The target was a 4-alpha-L-fucosyltransferase from Gammaproteobacteria: MTALIHVLGSDIPHHNQTVLRFFNDELAADPQARRFMIVGDEASVRDGYPALDITCYPGKKALAQAVIATAKANRQQRFFFPRPVQYRAVGWRC

The starting design was a 63-residue minibinder: SSPPGEEGMSPELIFRLELIVALVQAGASEELVREIARSLKRYFSPEEARRIERHVEEVLKES

The site combined a hydrophobic helical face of the target (Leu63, Ala64, Val67, Ile68 and Ala71) with the segment around Leu8 and a loop carrying Phe81 and Pro82. Target Lys60 and Arg83 added positive charge, and the binder covered this surface mainly with its first two helices. All structures and binding effects described here were predicted by computation, and none was measured in an experiment.

The first mutant changed binder leucine 19 to serine, and predicted affinity fell sharply. In the first helix, Leu19 had rested against target Leu63, Ala64 and Phe81, whereas with serine the binder could not be placed reliably. A small polar side chain probably left this greasy patch unfilled.

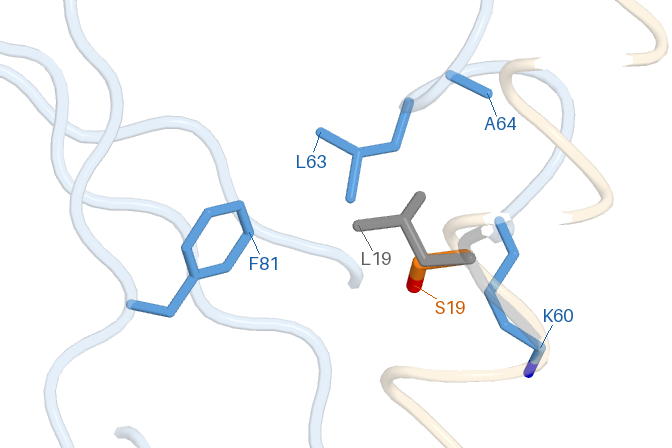
Leucine 19 to serine, overlaid on the earlier pose, with the old side chain gray, the new one orange and target Lys60, Leu63, Ala64 and Phe81 blue. Throughout, dashed lines are the polar contacts of just the one model drawn; a bond that most other predictions lack is treated as absent in the text.

Swapping arginine 16 to lysine, also in the first helix, lowered predicted affinity. Arginine had hydrogen-bonded to the backbone of target Phe81 and Pro82, while lysine only leaned on Phe81. Binder Ala22 gained contact with target Lys60, but binder Phe15 lost target Leu63. Keeping the positive charge was apparently not enough to preserve the local fit.

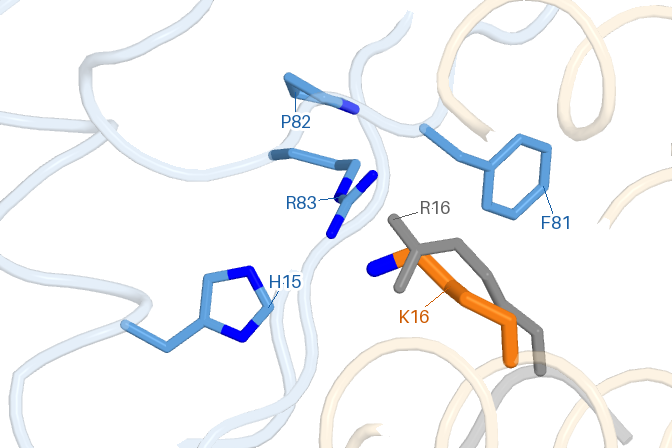
Arginine 16 to lysine, beside target His15, Phe81, Pro82 and Arg83.

Changing phenylalanine 15 to serine was predicted to be severely damaging. The ring had reached from the first helix to target Leu8, Gly9, Lys60 and Leu63, and without it no dependable binding arrangement emerged. Its broad nonpolar surface likely bridged these parts of the site in a way serine could not.

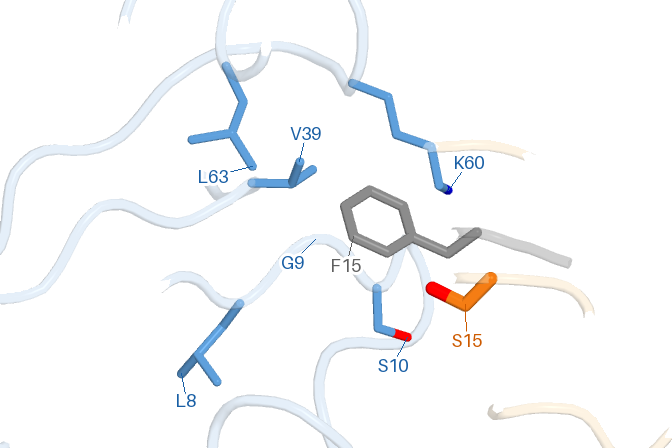
Phenylalanine 15 to serine, among target Leu8, Gly9, Ser10, Val39, Lys60 and Leu63.

With phenylalanine 44 changed to tyrosine, predicted affinity increased. Either ring, in the loop after the second helix, lay against target Arg83, and binder Ala22 picked up target Lys60. The added hydroxyl may have suited the polar surroundings, but it formed no new hydrogen bond to the target, so the contacts did not clearly explain the gain. This mutant became the working design.

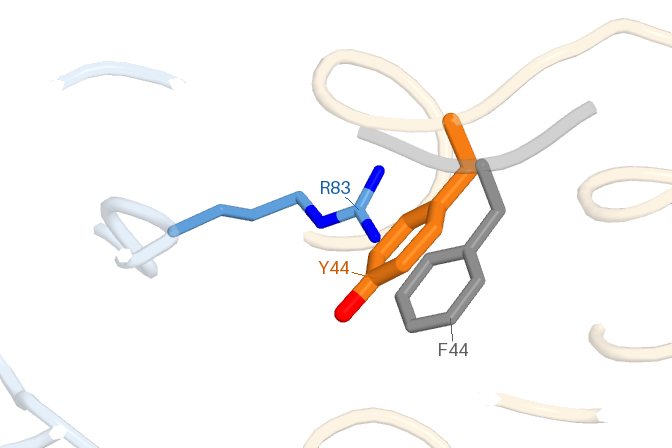
Phenylalanine 44 to tyrosine, next to target Arg83.

The swap of glutamate 12 to tyrosine was computed to be strongly unfavorable. Near the start of the first helix, glutamate had formed a salt bridge with target Arg83 and touched Pro84. Tyrosine kept Pro84 and reached target His15, but this packing seemed a poor substitute for the charge pair.

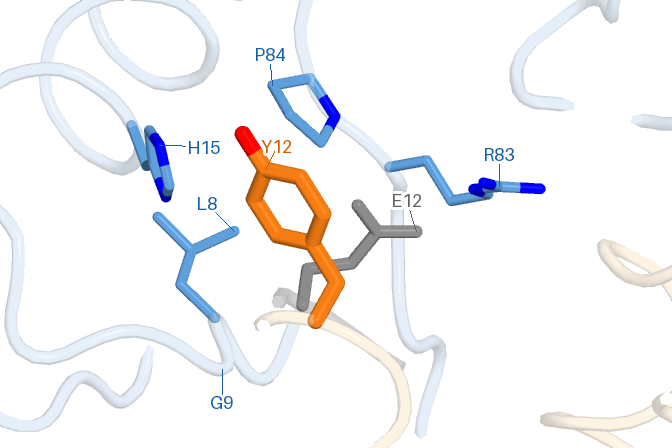
Glutamate 12 to tyrosine, with target His15, Arg83 and Pro84.

Predicted affinity decreased when the next mutant took tyrosine 44 to aspartate. Ring packing on target Arg83 gave way to a salt bridge, and binder Glu48 also paired with that arginine. Binder Arg16 gained contact with it too, but lost its packing on target Phe81 and its hydrogen bond to Pro82, while binder Phe15 lost target Val39. An aromatic face appeared to serve this position better than extra charge.

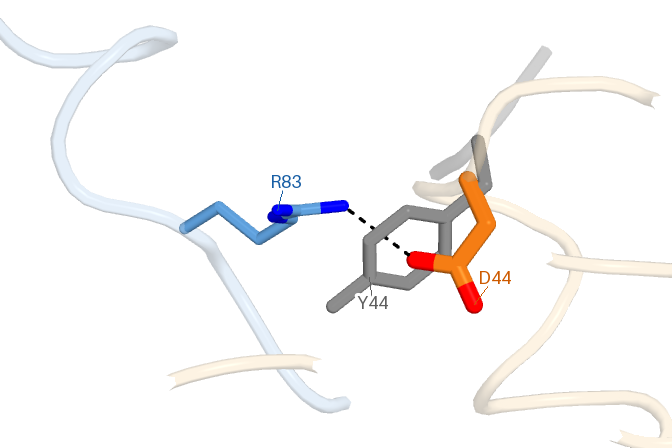
Tyrosine 44 to aspartate, next to target Arg83.

Changing alanine 28 to glutamine gave much lower predicted affinity. In the loop between the binder's first two helices, alanine had sat against target Ile68. Glutamine instead met target Ala71 and hydrogen-bonded to the backbone of Gln77, and the binder shifted. Its Leu19 gained target Val67, but its Glu12, Phe15 and Glu18 lost their packing on target Pro84, Val39 and Lys60, respectively. Making room for the longer side chain probably unsettled the first helix.

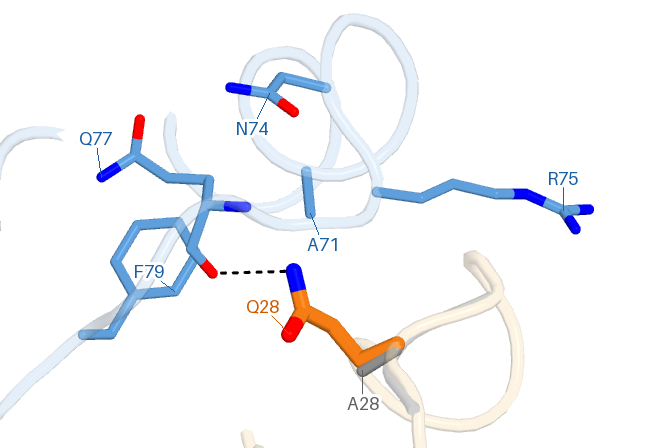
Alanine 28 to glutamine, with the old binder overlaid on the new pose, near target Ala71, Gln77 and Phe79.

Shortening leucine 19 to valine was predicted to be damaging. In the working design, leucine touched target Leu63 and Ala64, whereas valine touched Leu63 and Phe81. New hydrogen bonds from binder Ser39 and Arg42 to the target backbone, at Phe81 and Arg93 respectively, did not compensate. Together with the serine mutant, this suggested that the position needed leucine's reach as well as its hydrophobicity.

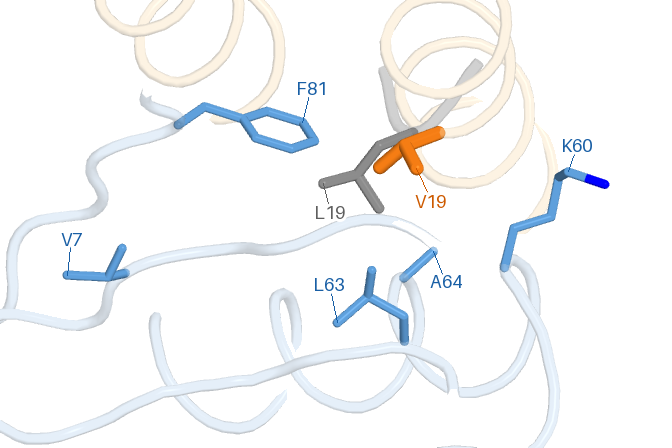
Leucine 19 to valine, among target Leu63, Ala64 and Phe81.

Swapping serine 39 to tyrosine caused a large decrease in predicted affinity. From the second helix, serine had hydrogen-bonded to the backbone of target Phe79 while touching Phe81. Tyrosine lay against target Arg78 and Phe81 but lost that bond, which suggested that a short polar side chain fitted best this close to the target backbone.

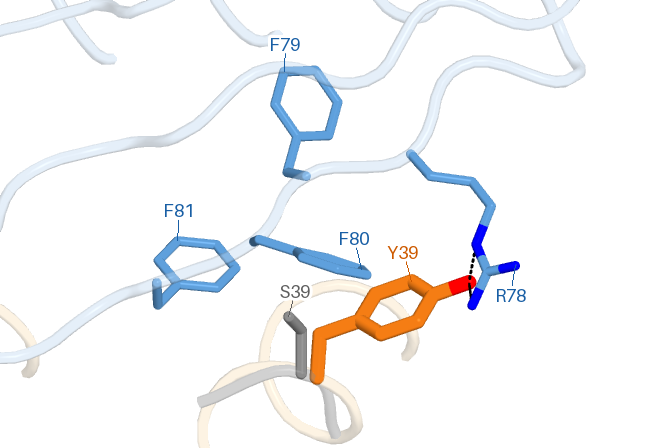
Serine 39 to tyrosine, beside target Arg78, Phe79, Phe80 and Phe81.

The isoleucine 36 to proline mutant was computed to be highly unfavorable. Isoleucine had pressed against target Phe81, and the mutant had no trustworthy placement on the target. Proline lacks the backbone hydrogen that a helix needs for its internal bonding, so it may have distorted the second helix besides removing hydrophobic bulk.

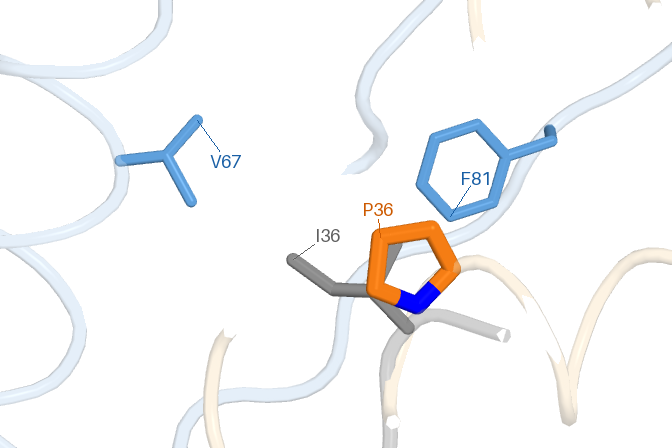
Isoleucine 36 to proline, overlaid on the earlier pose, with target Val67 and Phe81.

On changing arginine 16 to leucine, predicted affinity was far lower. Arginine had lain against target Phe81 and bonded to the backbone there and at Pro82, while leucine yielded no convincing complex. A branched nonpolar group may have fitted poorly beside that polar backbone.

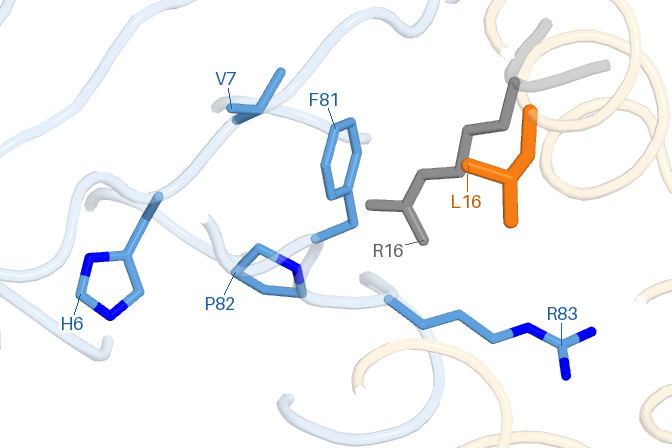
Arginine 16 to leucine, near target Val7, Phe81, Pro82 and Arg83.

Trimming arginine 16 to alanine was predicted to be tolerated, with affinity about unchanged. Alanine made no consistent contact with the target, and binder Phe15 lost target Val39. Arginine's hydrogen bonds therefore seemed dispensable, and lysine and leucine more likely brought penalties of their own, which the contacts did not identify. The working design kept Arg16.

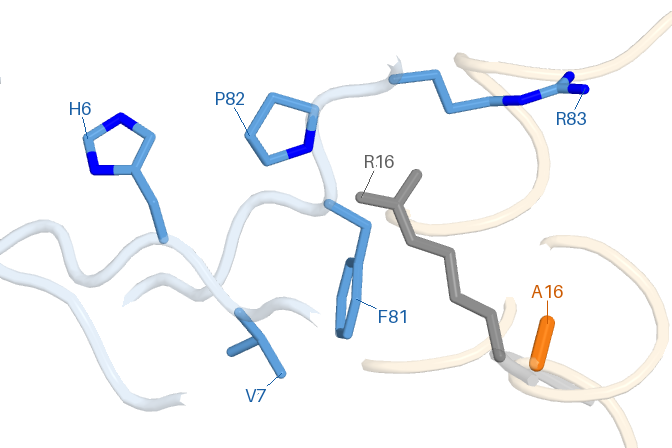
Arginine 16 to alanine, near target Val7, Phe81, Pro82 and Arg83.

The swap of glutamate 12 to aspartate was predicted to be advantageous. Aspartate gave up contact with target Pro84 but retained the salt bridge to Arg83, which now also hydrogen-bonded to binder Ser10. The shorter acid may have held the arginine within reach of that serine. Asp12 joined Tyr44 in the working design.

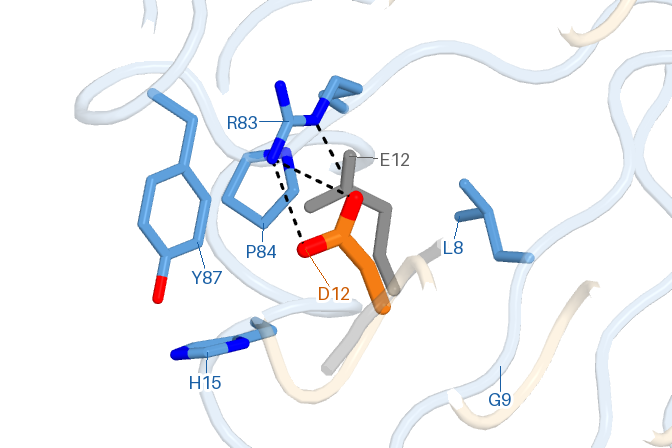
Glutamate 12 to aspartate, with target His15, Arg83, Pro84 and Tyr87.

Changing alanine 22 to histidine left predicted affinity essentially the same. This first-helix residue still touched target Lys60 and now reached Lys61, while binder Arg42 gained target Phe80. The position evidently had room for a ring, but the extra contact brought no computed benefit, and Ala22 stayed.

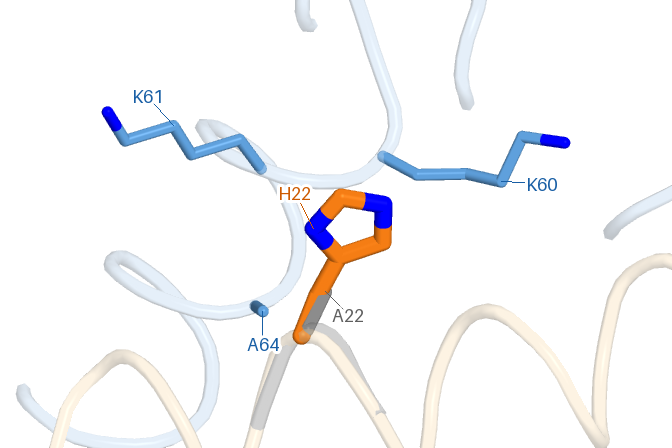
Alanine 22 to histidine, beside target Lys60, Lys61 and Ala64.

The glutamate 18 to tyrosine mutant showed a steep decrease in predicted affinity. Glutamate, on the first helix, had lain along target Lys60 and formed a salt bridge with it. With tyrosine the binder's position became uncertain, plausibly because a neutral ring could not replace that electrostatic anchor.

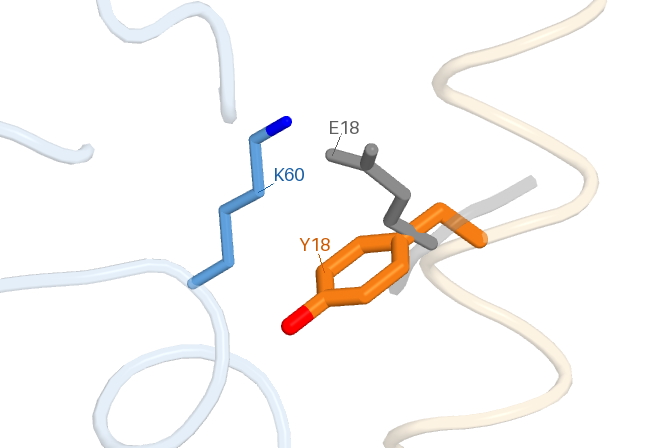
Glutamate 18 to tyrosine, next to target Lys60.

Arginine 16 to lysine, now made alongside Asp12 and Tyr44, was computed to be unfavorable. Lysine kept contact with target Phe81 but lost arginine's hydrogen bonds to the backbone of Val7, Phe81 and Pro82. Target Arg83 also parted from binder Ser10 and Asp12 and paired with binder Glu48. Since alanine had been tolerated earlier, this disturbance of neighboring contacts may have mattered more than the missing backbone bonds. The swap was not kept.

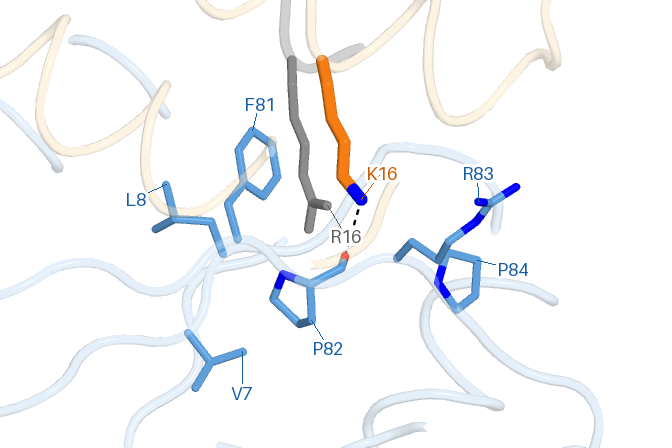
Arginine 16 to lysine, among target Val7, Phe81, Pro82 and Arg83.

The best design overall carried phenylalanine 44 to tyrosine and glutamate 12 to aspartate, with a confidently modelled interface and much higher predicted affinity than the start: SSPPGEEGMSPDLIFRLELIVALVQAGASEELVREIARSLKRYYSPEEARRIERHVEEVLKES

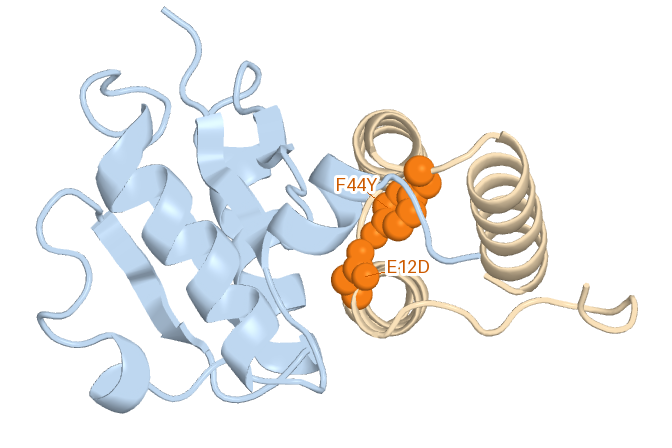
The final complex, with the target pale blue, the binder pale orange and the changed side chains, Asp12 and Tyr44, as orange spheres.

Taken together, the predictions favored a hydrophobic center on the binder, with an aromatic ring at position 15 and leucine at 19, both against target Leu63. Binder Leu23 and Leu32 covered more of that target helix, and Ile36, Leu40 and Tyr43 gathered around target Phe81, though of these only Ile36 was varied, and only to proline. Around this center, they favored an acid at 18 for target Lys60, and a short acid at 12 with tyrosine at 44 for target Arg83. Small residues were preferred at 28, against target Ile68, and at 39, where serine bonded to the target backbone. Position 16 accepted arginine or alanine, and 22 alanine or histidine. The predictions argued against shrinking 15 or 19, replacing the acids at 12 or 18 with rings, enlarging 28 or 39, and placing aspartate at 44, lysine or leucine at 16, or proline within the second helix.